The target, a DUF4325 domain-containing protein from Pseudomonadota: MSNKVICIAKNYSDTPAGRYYSDGSFSGERFREEFLYPALKDNEHVEINLDGTLGLGSSFLEEAFGGLIREKGMCLDDIKMKLEIISQRAVYKNRIWEYLEEAQLEKDR

The starting minibinder, 63 residues long: QLVRFTEKGFAALYNYLEDKFPDNPGARERIREDMREFRERFKGPVDKRELKRAIIRLIRALQ

Backbone model:
Amino acid sequence: MSNKVICIAKNYSDTPAGRYYSDGSFSGERFREEFLYPALKDNEHVEINLDGTLGLGSSFLEEAFGGLIREKGMCLDDIKMKLEIISQRAVYKNRIWEYLEEAQLEKDR
Amino acid sequence: QLVRFTEKGFAALYNYLEDKFPDNPGARERIREDMREFRERFKGPVDKRELKRAIIRLIRALQ
Repeated sequence: MSNKVICIAKNYSDTPAGRYYSDGSFSGERFREEFLYPALKDNEHVEINLDGTLGLGSSFLEEAFGGLIREKGMCLDDIKMKLEIISQRAVYKNRIWEYLEEAQLEKDR
Repeated sequence: QLVRFTEKGFAALYNYLEDKFPDNPGARERIREDMREFRERFKGPVDKRELKRAIIRLIRALQ
């Protein structure tokens, strides 16, 4: 049984922003491709801790997490079984799950 | 008086704009396009007053 914890502020950036690689050094696309998706592939459970950043924008969150379904082909049910979001700010956690649900609905269309 | 628009400054501005305006695909795309152009315009040293005015103009244009 394998379990992975990633703290965005500590392991990636305390100032993540933007959607794609071209938008900056700490975009959502880069986080997904280099940290989030590899962790989900290699581990049975992955916890992502959101605390400690100066803020998390919708483009970052939607690309990093919605992109798991849209770009990497994962399905929502598998993500629900593997992914846990840790945040003192419930709004970020709720947005992530909304983005994942929206991406699954778009995939099923 | 010359300054640089840093990665930390870029992230702070980007996140401020996304927090300030509606969370929908149109608003996100508008902010992304404007931040891309802003970053390109200010990738080298710039006058501090010019940068401040450009930030204010950017915020107003997104109203």

The site combines target loops around Thr15 to Tyr20 and Gly55 to Gly57 with helical residues including Asp23, Ser58, Ser59 and Tyr99. The binder meets it with its first two helices and the loop between them. All structures and binding changes here come from computation, not laboratory measurement. Each round makes replacements in the current lead, the best binder so far.

## Round 1

Q: True or false: with tyrosine 14 to tryptophan, predicted binding falls below that of the starting design.

A: False; it is predicted to be far better, and this becomes the current lead. In helix 1, Tyr14 lies against target Ala17 and Gly18. Trp14 touches Gly18 and reaches target Asp23, so the larger ring probably covers this surface better. Binder Arg32 also gains a hydrogen bond to target Ser22, while binder Phe10 leaves target Asp23.

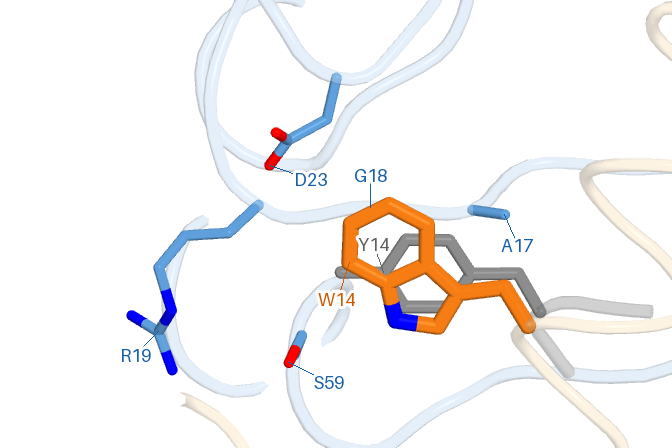
Tyrosine 14 (gray) to tryptophan (orange), with target Ala17, Gly18 and Asp23 in blue. Dashes in these pictures mark polar contacts in a single prediction; the text goes by what most predictions agree on, which may be fewer bonds.

## Round 2

Q: Is binding better after arginine 28 to glutamate, or not?

A: Not better; the prediction is about the same, and the lead stays. Arg28, in helix 2, rests on target Ser58 and Ser59 near the like charge of target Arg19. Glu28 forms a salt bridge with Arg19 but gives up the serines, and binder Arg32 loses its bond to target Ser22. Gains and losses may cancel.

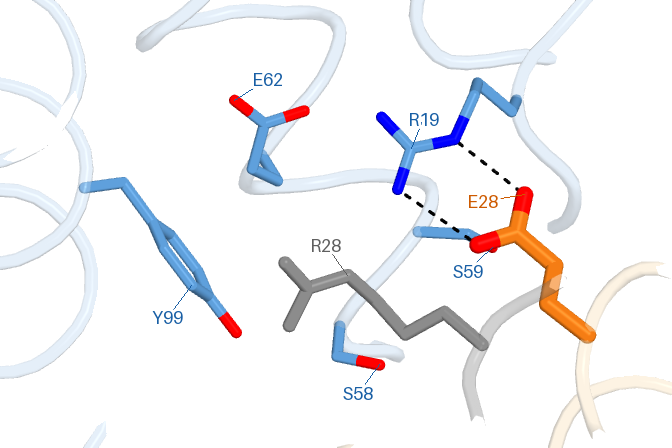
Arginine 28 to glutamate, with target Arg19, Ser58 and Ser59.

## Round 3

Q: Briefly: alanine 12 to leucine plus glutamate 37 to alanine, and binding?

A: The pair improves predicted binding and is carried forward. Ala12 has no stable contact, whereas Leu12 reaches from helix 1 to target Thr15 and Leu54. Position 37, in helix 2, makes no lasting contact in either form. New hydrophobic packing is a plausible reason, but neither replacement is tested alone.

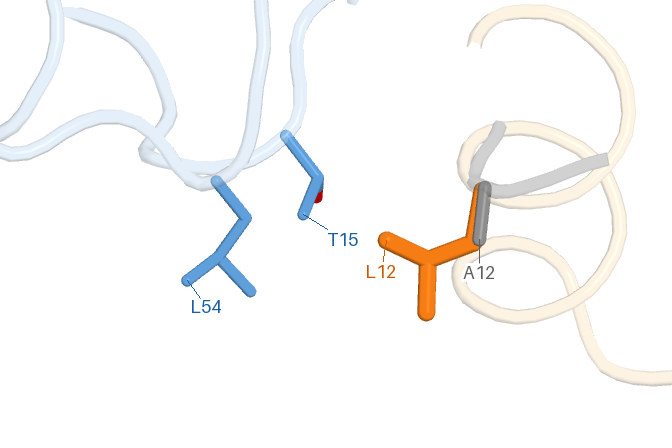
Alanine 12 to leucine, with target Thr15 and Leu54.

## Round 4

Q: True or false: with glutamate 18 to tyrosine, the binder is expected to bind less well than the current lead.

A: True, predicted binding is far worse. Glu18, in helix 1, hydrogen-bonds to the backbone of target Ser58 and Ser59 and to the Ser59 side chain. With tyrosine, the binder cannot be placed reliably. A bulky, neutral ring probably cannot stand in for that carboxylate.

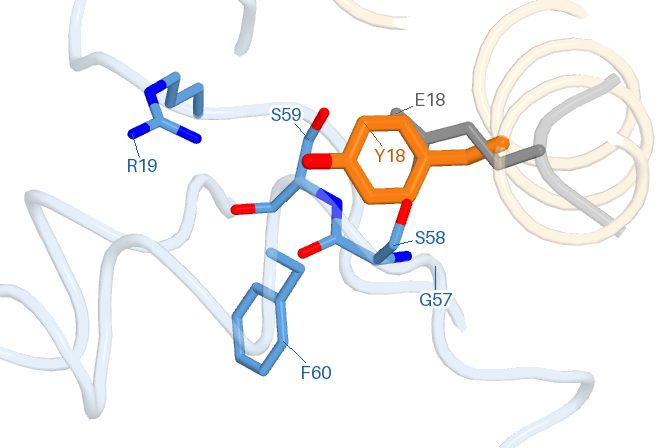
Glutamate 18 to tyrosine, overlaid on the earlier pose, with target Gly57, Ser58 and Ser59.

## Round 5

Q: Is binding better after leucine 2 to isoleucine, or not?

A: Not better; it is modelled as essentially unchanged, so Leu2 stays. Neither side chain at this loop position engages the target consistently.

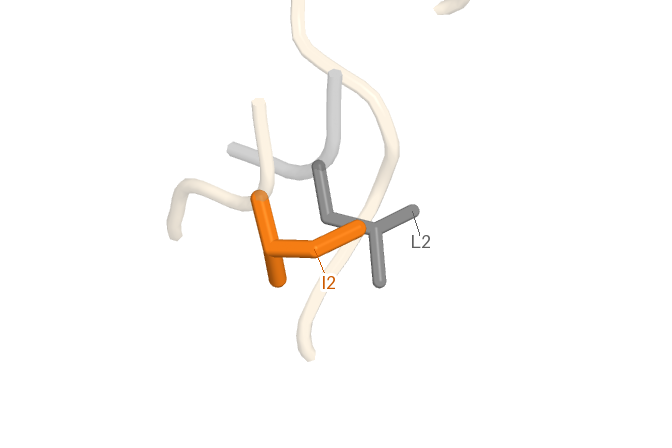
Leucine 2 to isoleucine, with no target residue near enough to draw.

## Round 6

Q: Briefly: arginine 39 to glutamate, and binding?

A: No real effect is predicted, and the lead stands. Arg39, in helix 2, hydrogen-bonds to the backbone of target Asp23, a residue Glu39 only grazes. Two new links may compensate: binder Glu7 bonds to target Ser25, and binder Arg36 forms a salt bridge with target Asp23.

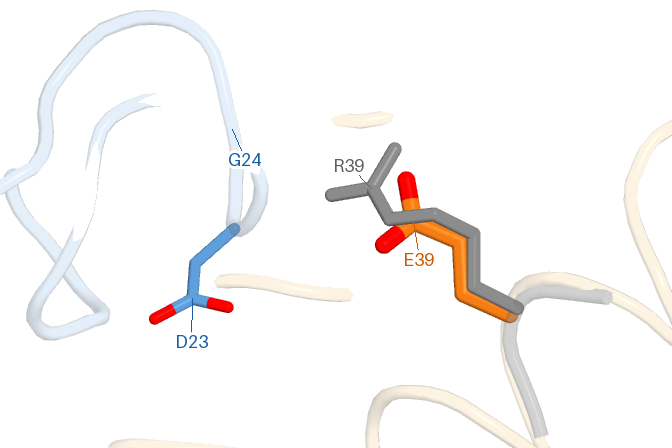
Arginine 39 to glutamate, with target Asp23 and Gly24.

## Round 7

Q: True or false: with glutamate 18 to glutamine and arginine 32 to asparagine, modelled binding falls short of the current lead's.

A: True, by a large predicted margin. Gln18 keeps the hydrogen bonds to target Ser58 and Ser59 but lacks the charge. Arg32, in helix 2, lies against target Tyr20, bonds to Ser22 and pairs with Asp23; Asn32 trades these for a bond to target Ser59. Either lost charge could matter.

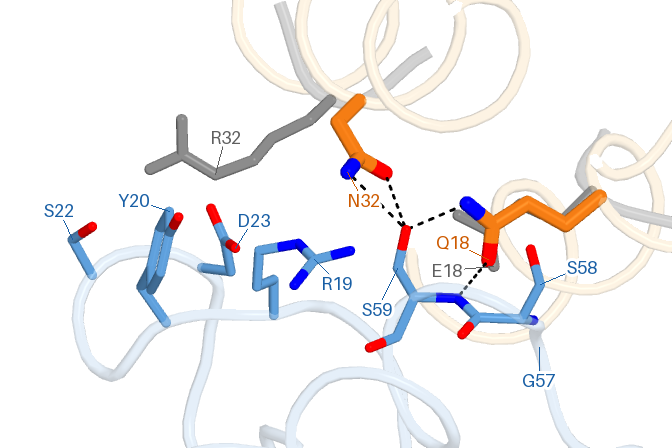
Glutamate 18 to glutamine and arginine 32 to asparagine, with target Tyr20, Asp23, Ser58 and Ser59.

## Round 8

Q: Is binding better after glutamate 18 to methionine, or not?

A: Not. It is computed to be far worse, with no dependable placement of the binder. Methionine has similar reach but no oxygens to accept hydrogen bonds from target Ser58 and Ser59, suggesting that length alone is insufficient.

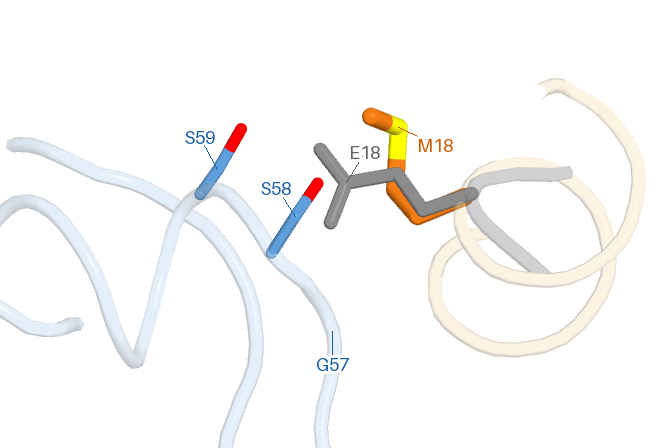
Glutamate 18 to methionine, overlaid on the earlier pose, with target Gly57, Ser58 and Ser59.

## Round 9

Q: Briefly: arginine 32 to valine, and binding?

A: It greatly impairs predicted binding. Val32 only brushes target Arg19 and Ser59, abandoning Tyr20, Ser22 and Asp23. A new salt bridge from binder Arg36 to target Asp23 does not rescue it, so position 32 seems to need arginine's reach and charged tip.

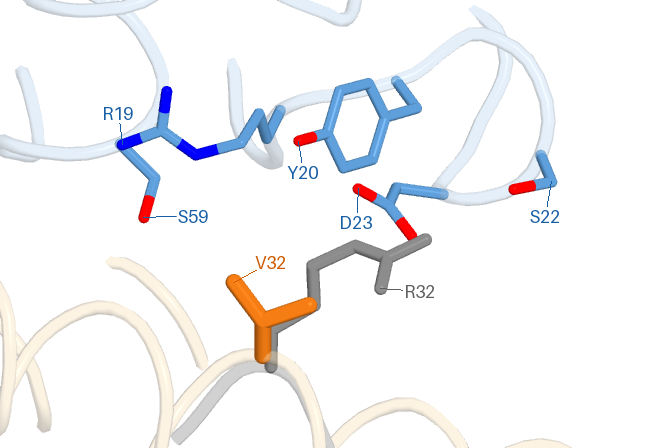
Arginine 32 to valine, with target Tyr20, Ser22 and Asp23.

## Round 10

Q: True or false: with arginine 28 to lysine, expected binding drops below the current lead's.

A: True, it is predicted to be worse. Lys28 stays near target Arg19 and touches Ser58, but loses Ser59 and Glu62, while binder Arg32 loses its bond to target Ser22. Unlike glutamate, lysine sheds contacts without relieving the repulsion, which may explain the difference.

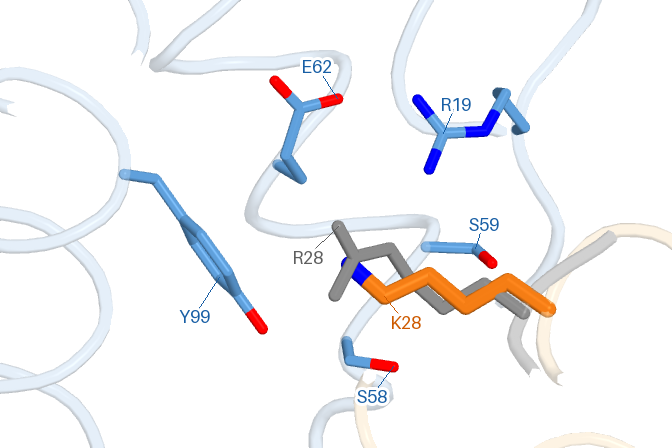
Arginine 28 to lysine, with target Arg19, Ser58, Ser59 and Glu62.

## Round 11

Q: Is binding better after glutamate 18 to aspartate and arginine 28 to serine, or not?

A: Not. The prediction is far worse. Asp18 keeps its charge and the bonds to target Ser59 but misses the Ser58 backbone. Ser28 loses target Ser58 and Glu62 and only skims Arg19 and Ser59. Both side chains may be too short, though their effects cannot be separated.

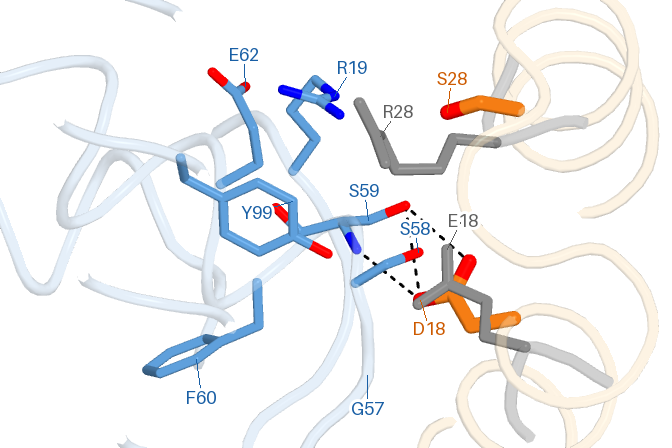
Glutamate 18 to aspartate and arginine 28 to serine, with target Arg19, Ser58, Ser59 and Glu62.

## Round 12

Q: Briefly: glutamate 18 to arginine, and binding?

A: It sharply impairs modelled binding and leaves the binder's position uncertain. Arginine is a long, positive hydrogen-bond donor, probably a poor match for backbone groups at target Ser58 and Ser59 that suit an acceptor.

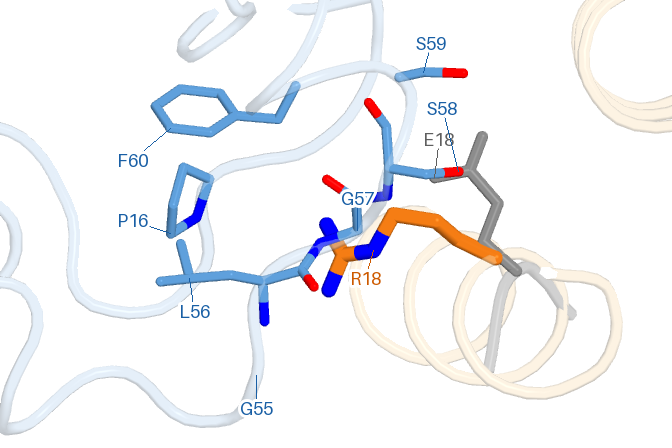
Glutamate 18 to arginine, overlaid on the earlier pose, with target Gly57, Ser58 and Ser59.

## Round 13

Q: True or false: with phenylalanine 5 to proline, the binder is predicted to bind less well than the current lead.

A: False; predicted binding is better, and this becomes the current lead. Neither residue holds a steady contact with the target, so contacts do not explain the gain. Proline might stiffen this binder loop.

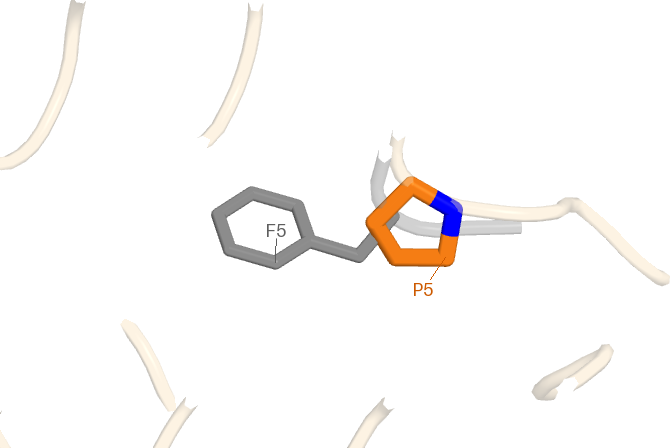
Phenylalanine 5 to proline, with no target residue near enough to draw.

## Round 14

Q: Is binding better after lysine 8 to glycine and arginine 32 to valine, or not?

A: Not. It is predicted to be far worse, and no trustworthy arrangement emerges. In the lead, Lys8 of helix 1 forms a salt bridge with target Asp14 and touches Thr15. Glycine removes that side chain, but Val32 is already damaging alone, so glycine's share is unknown.

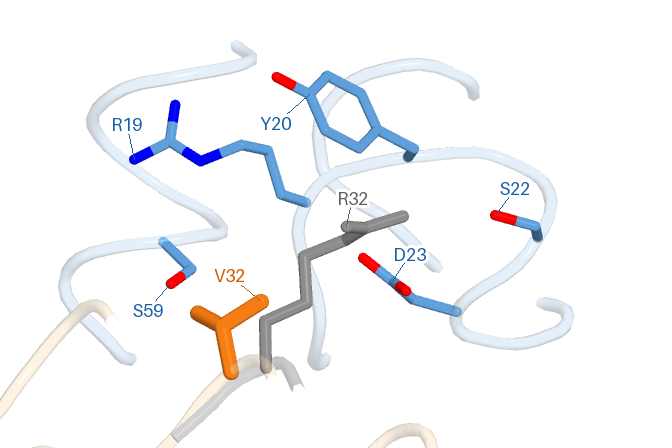
Arginine 32 to valine, with target Tyr20, Ser22 and Asp23.

## Round 15

Q: Briefly: arginine 28 to glutamate plus arginine 57 to glutamate, and binding?

A: Together they impair predicted binding. Glu28 again pairs with target Arg19, but sits near the negative target Asp23 and loses Ser58, Ser59 and Glu62. The binder's own Asp23 also lets go of target Tyr99. Position 57, in helix 3, has no stable target contact either way. Glu28 alone is neutral in an earlier lead, so the cause could be Glu57, the changed background or both.

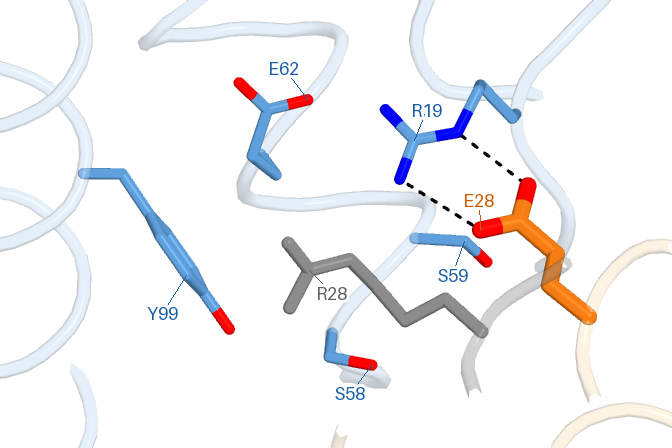
Arginine 28 to glutamate, with target Arg19, Glu62 and Tyr99.

## Round 16

Q: True or false: with lysine 8 to arginine, computed binding is weaker than the current lead's.

A: False; it is predicted to be about as good, and Lys8 stays. Arg8 keeps both the salt bridge to target Asp14 and the contact with Thr15, so either positive side chain appears to serve.

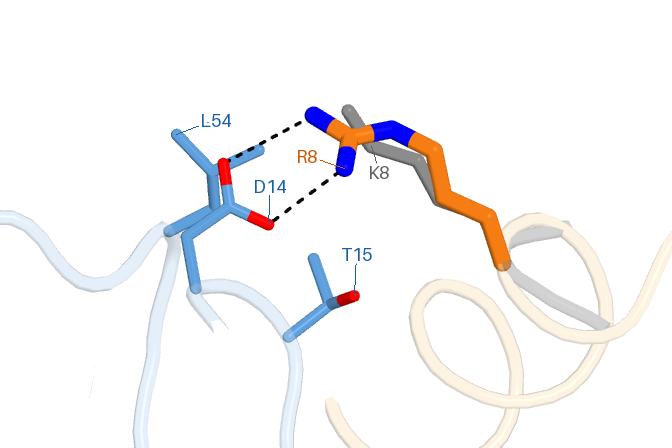
Lysine 8 to arginine, with target Asp14 and Thr15.

## Round 17

Q: Is binding better after arginine 39 to asparagine, or not?

A: Not. It is modelled as worse. Arg39 only grazes target Asp23 and Gly24 in this lead, and Asn39 loses even that. Binder Ala11 leaves target Thr15, while binder Glu7 gains target Ser25. Since glutamate is tolerated here in round 6, these small shifts offer no clear explanation.

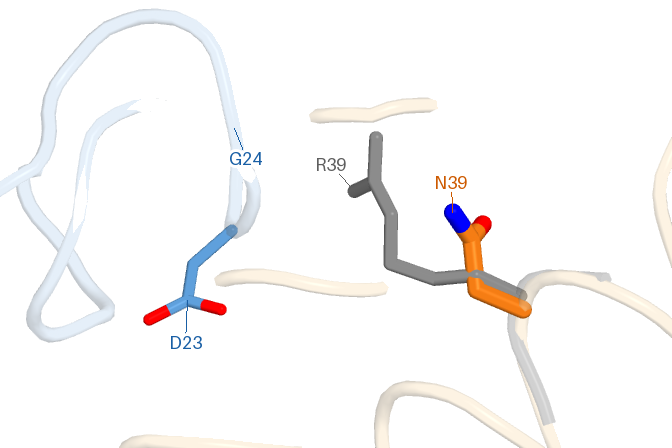
Arginine 39 to asparagine, with target Asp23 and Gly24.

## Round 18

Q: Briefly: leucine 12 to proline plus arginine 32 to leucine, and binding?

A: They severely impair predicted binding, and the binder finds no reliable placement. Proline may distort helix 1 where Leu12 meets target Thr15 and Leu54, and Leu32 cannot form a salt bridge with target Asp23. Either could be responsible.

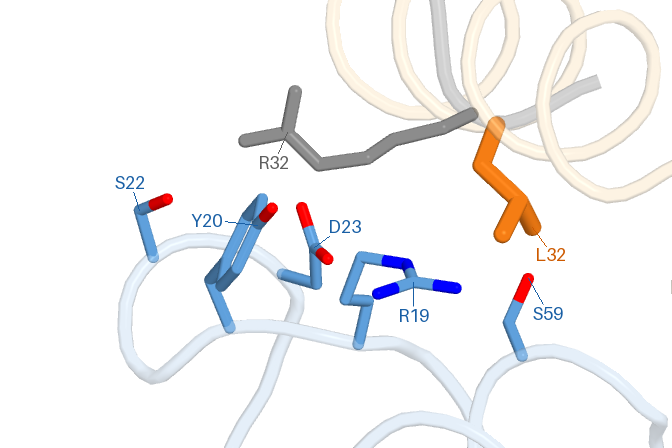
Arginine 32 to leucine, overlaid on the earlier pose, with target Tyr20, Ser22 and Asp23.

## Round 19

Q: True or false: with leucine 12 to valine and aspartate 23 to tyrosine, predicted binding falls below the current lead's.

A: True, it is predicted to be far worse. The shorter Val12 loses target Leu54 and scarcely reaches Thr15. In the binder's loop, Asp23 hydrogen-bonds to target Tyr99, whereas Tyr23 finds no steady partner. Both losses may contribute.

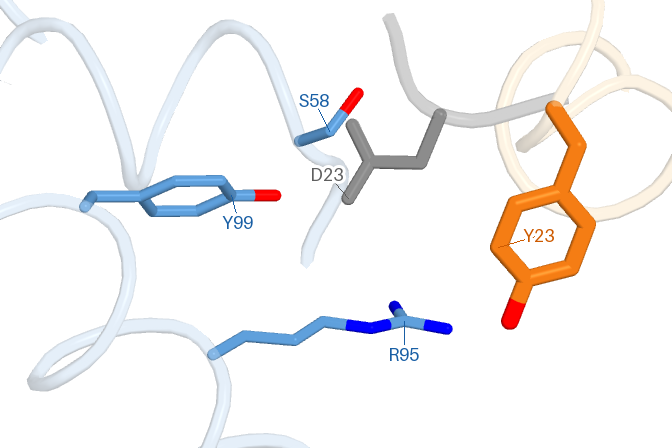
Binder aspartate 23 to tyrosine, with target Ser58, Arg95 and Tyr99.

## The final design

The best design comes from round 13 and is predicted to bind far better than the start, with a confidently modelled interface. It carries phenylalanine 5 to proline, alanine 12 to leucine, tyrosine 14 to tryptophan and glutamate 37 to alanine.

Its sequence: QLVRPTEKGFALLWNYLEDKFPDNPGARERIREDMRAFRERFKGPVDKRELKRAIIRLIRALQ

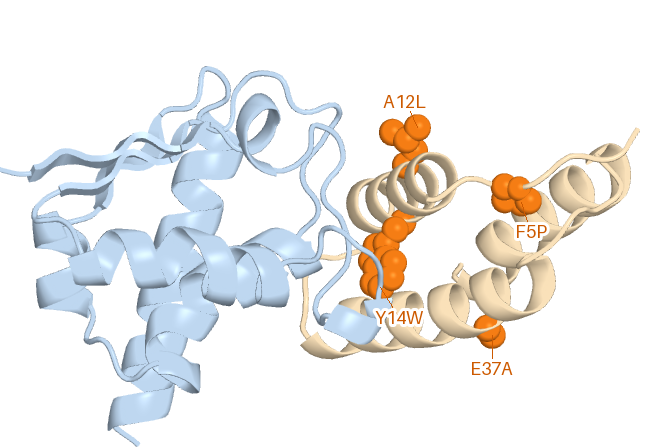
The final complex, with the target pale blue, the binder pale orange and side chains that differ from the start as orange spheres.

The predictions favor two charged anchors on the binder: Glu18, accepting hydrogen bonds from target Ser58 and Ser59, and Arg32, reaching target Tyr20, Ser22 and Asp23. They also favor tryptophan's large ring at position 14, over target Ala17, Gly18 and Asp23.

Around these, the favored binder has hydrophobic Leu12 against target Thr15 and Leu54, lysine or arginine at position 8 beside target Asp14, and its own Asp23 bonded to target Tyr99, although the need for each is not isolated. Pro5 helps the prediction without steady target contact.

The predictions argue against bulky, hydrophobic or positive residues at binder position 18, and even glutamine and aspartate fare badly there in the pairs tried. They also disfavor short or nonpolar residues at 32, lysine at 28 and asparagine at 39. A new salt bridge to target Arg19 brings no predicted gain when it comes at the cost of existing contacts.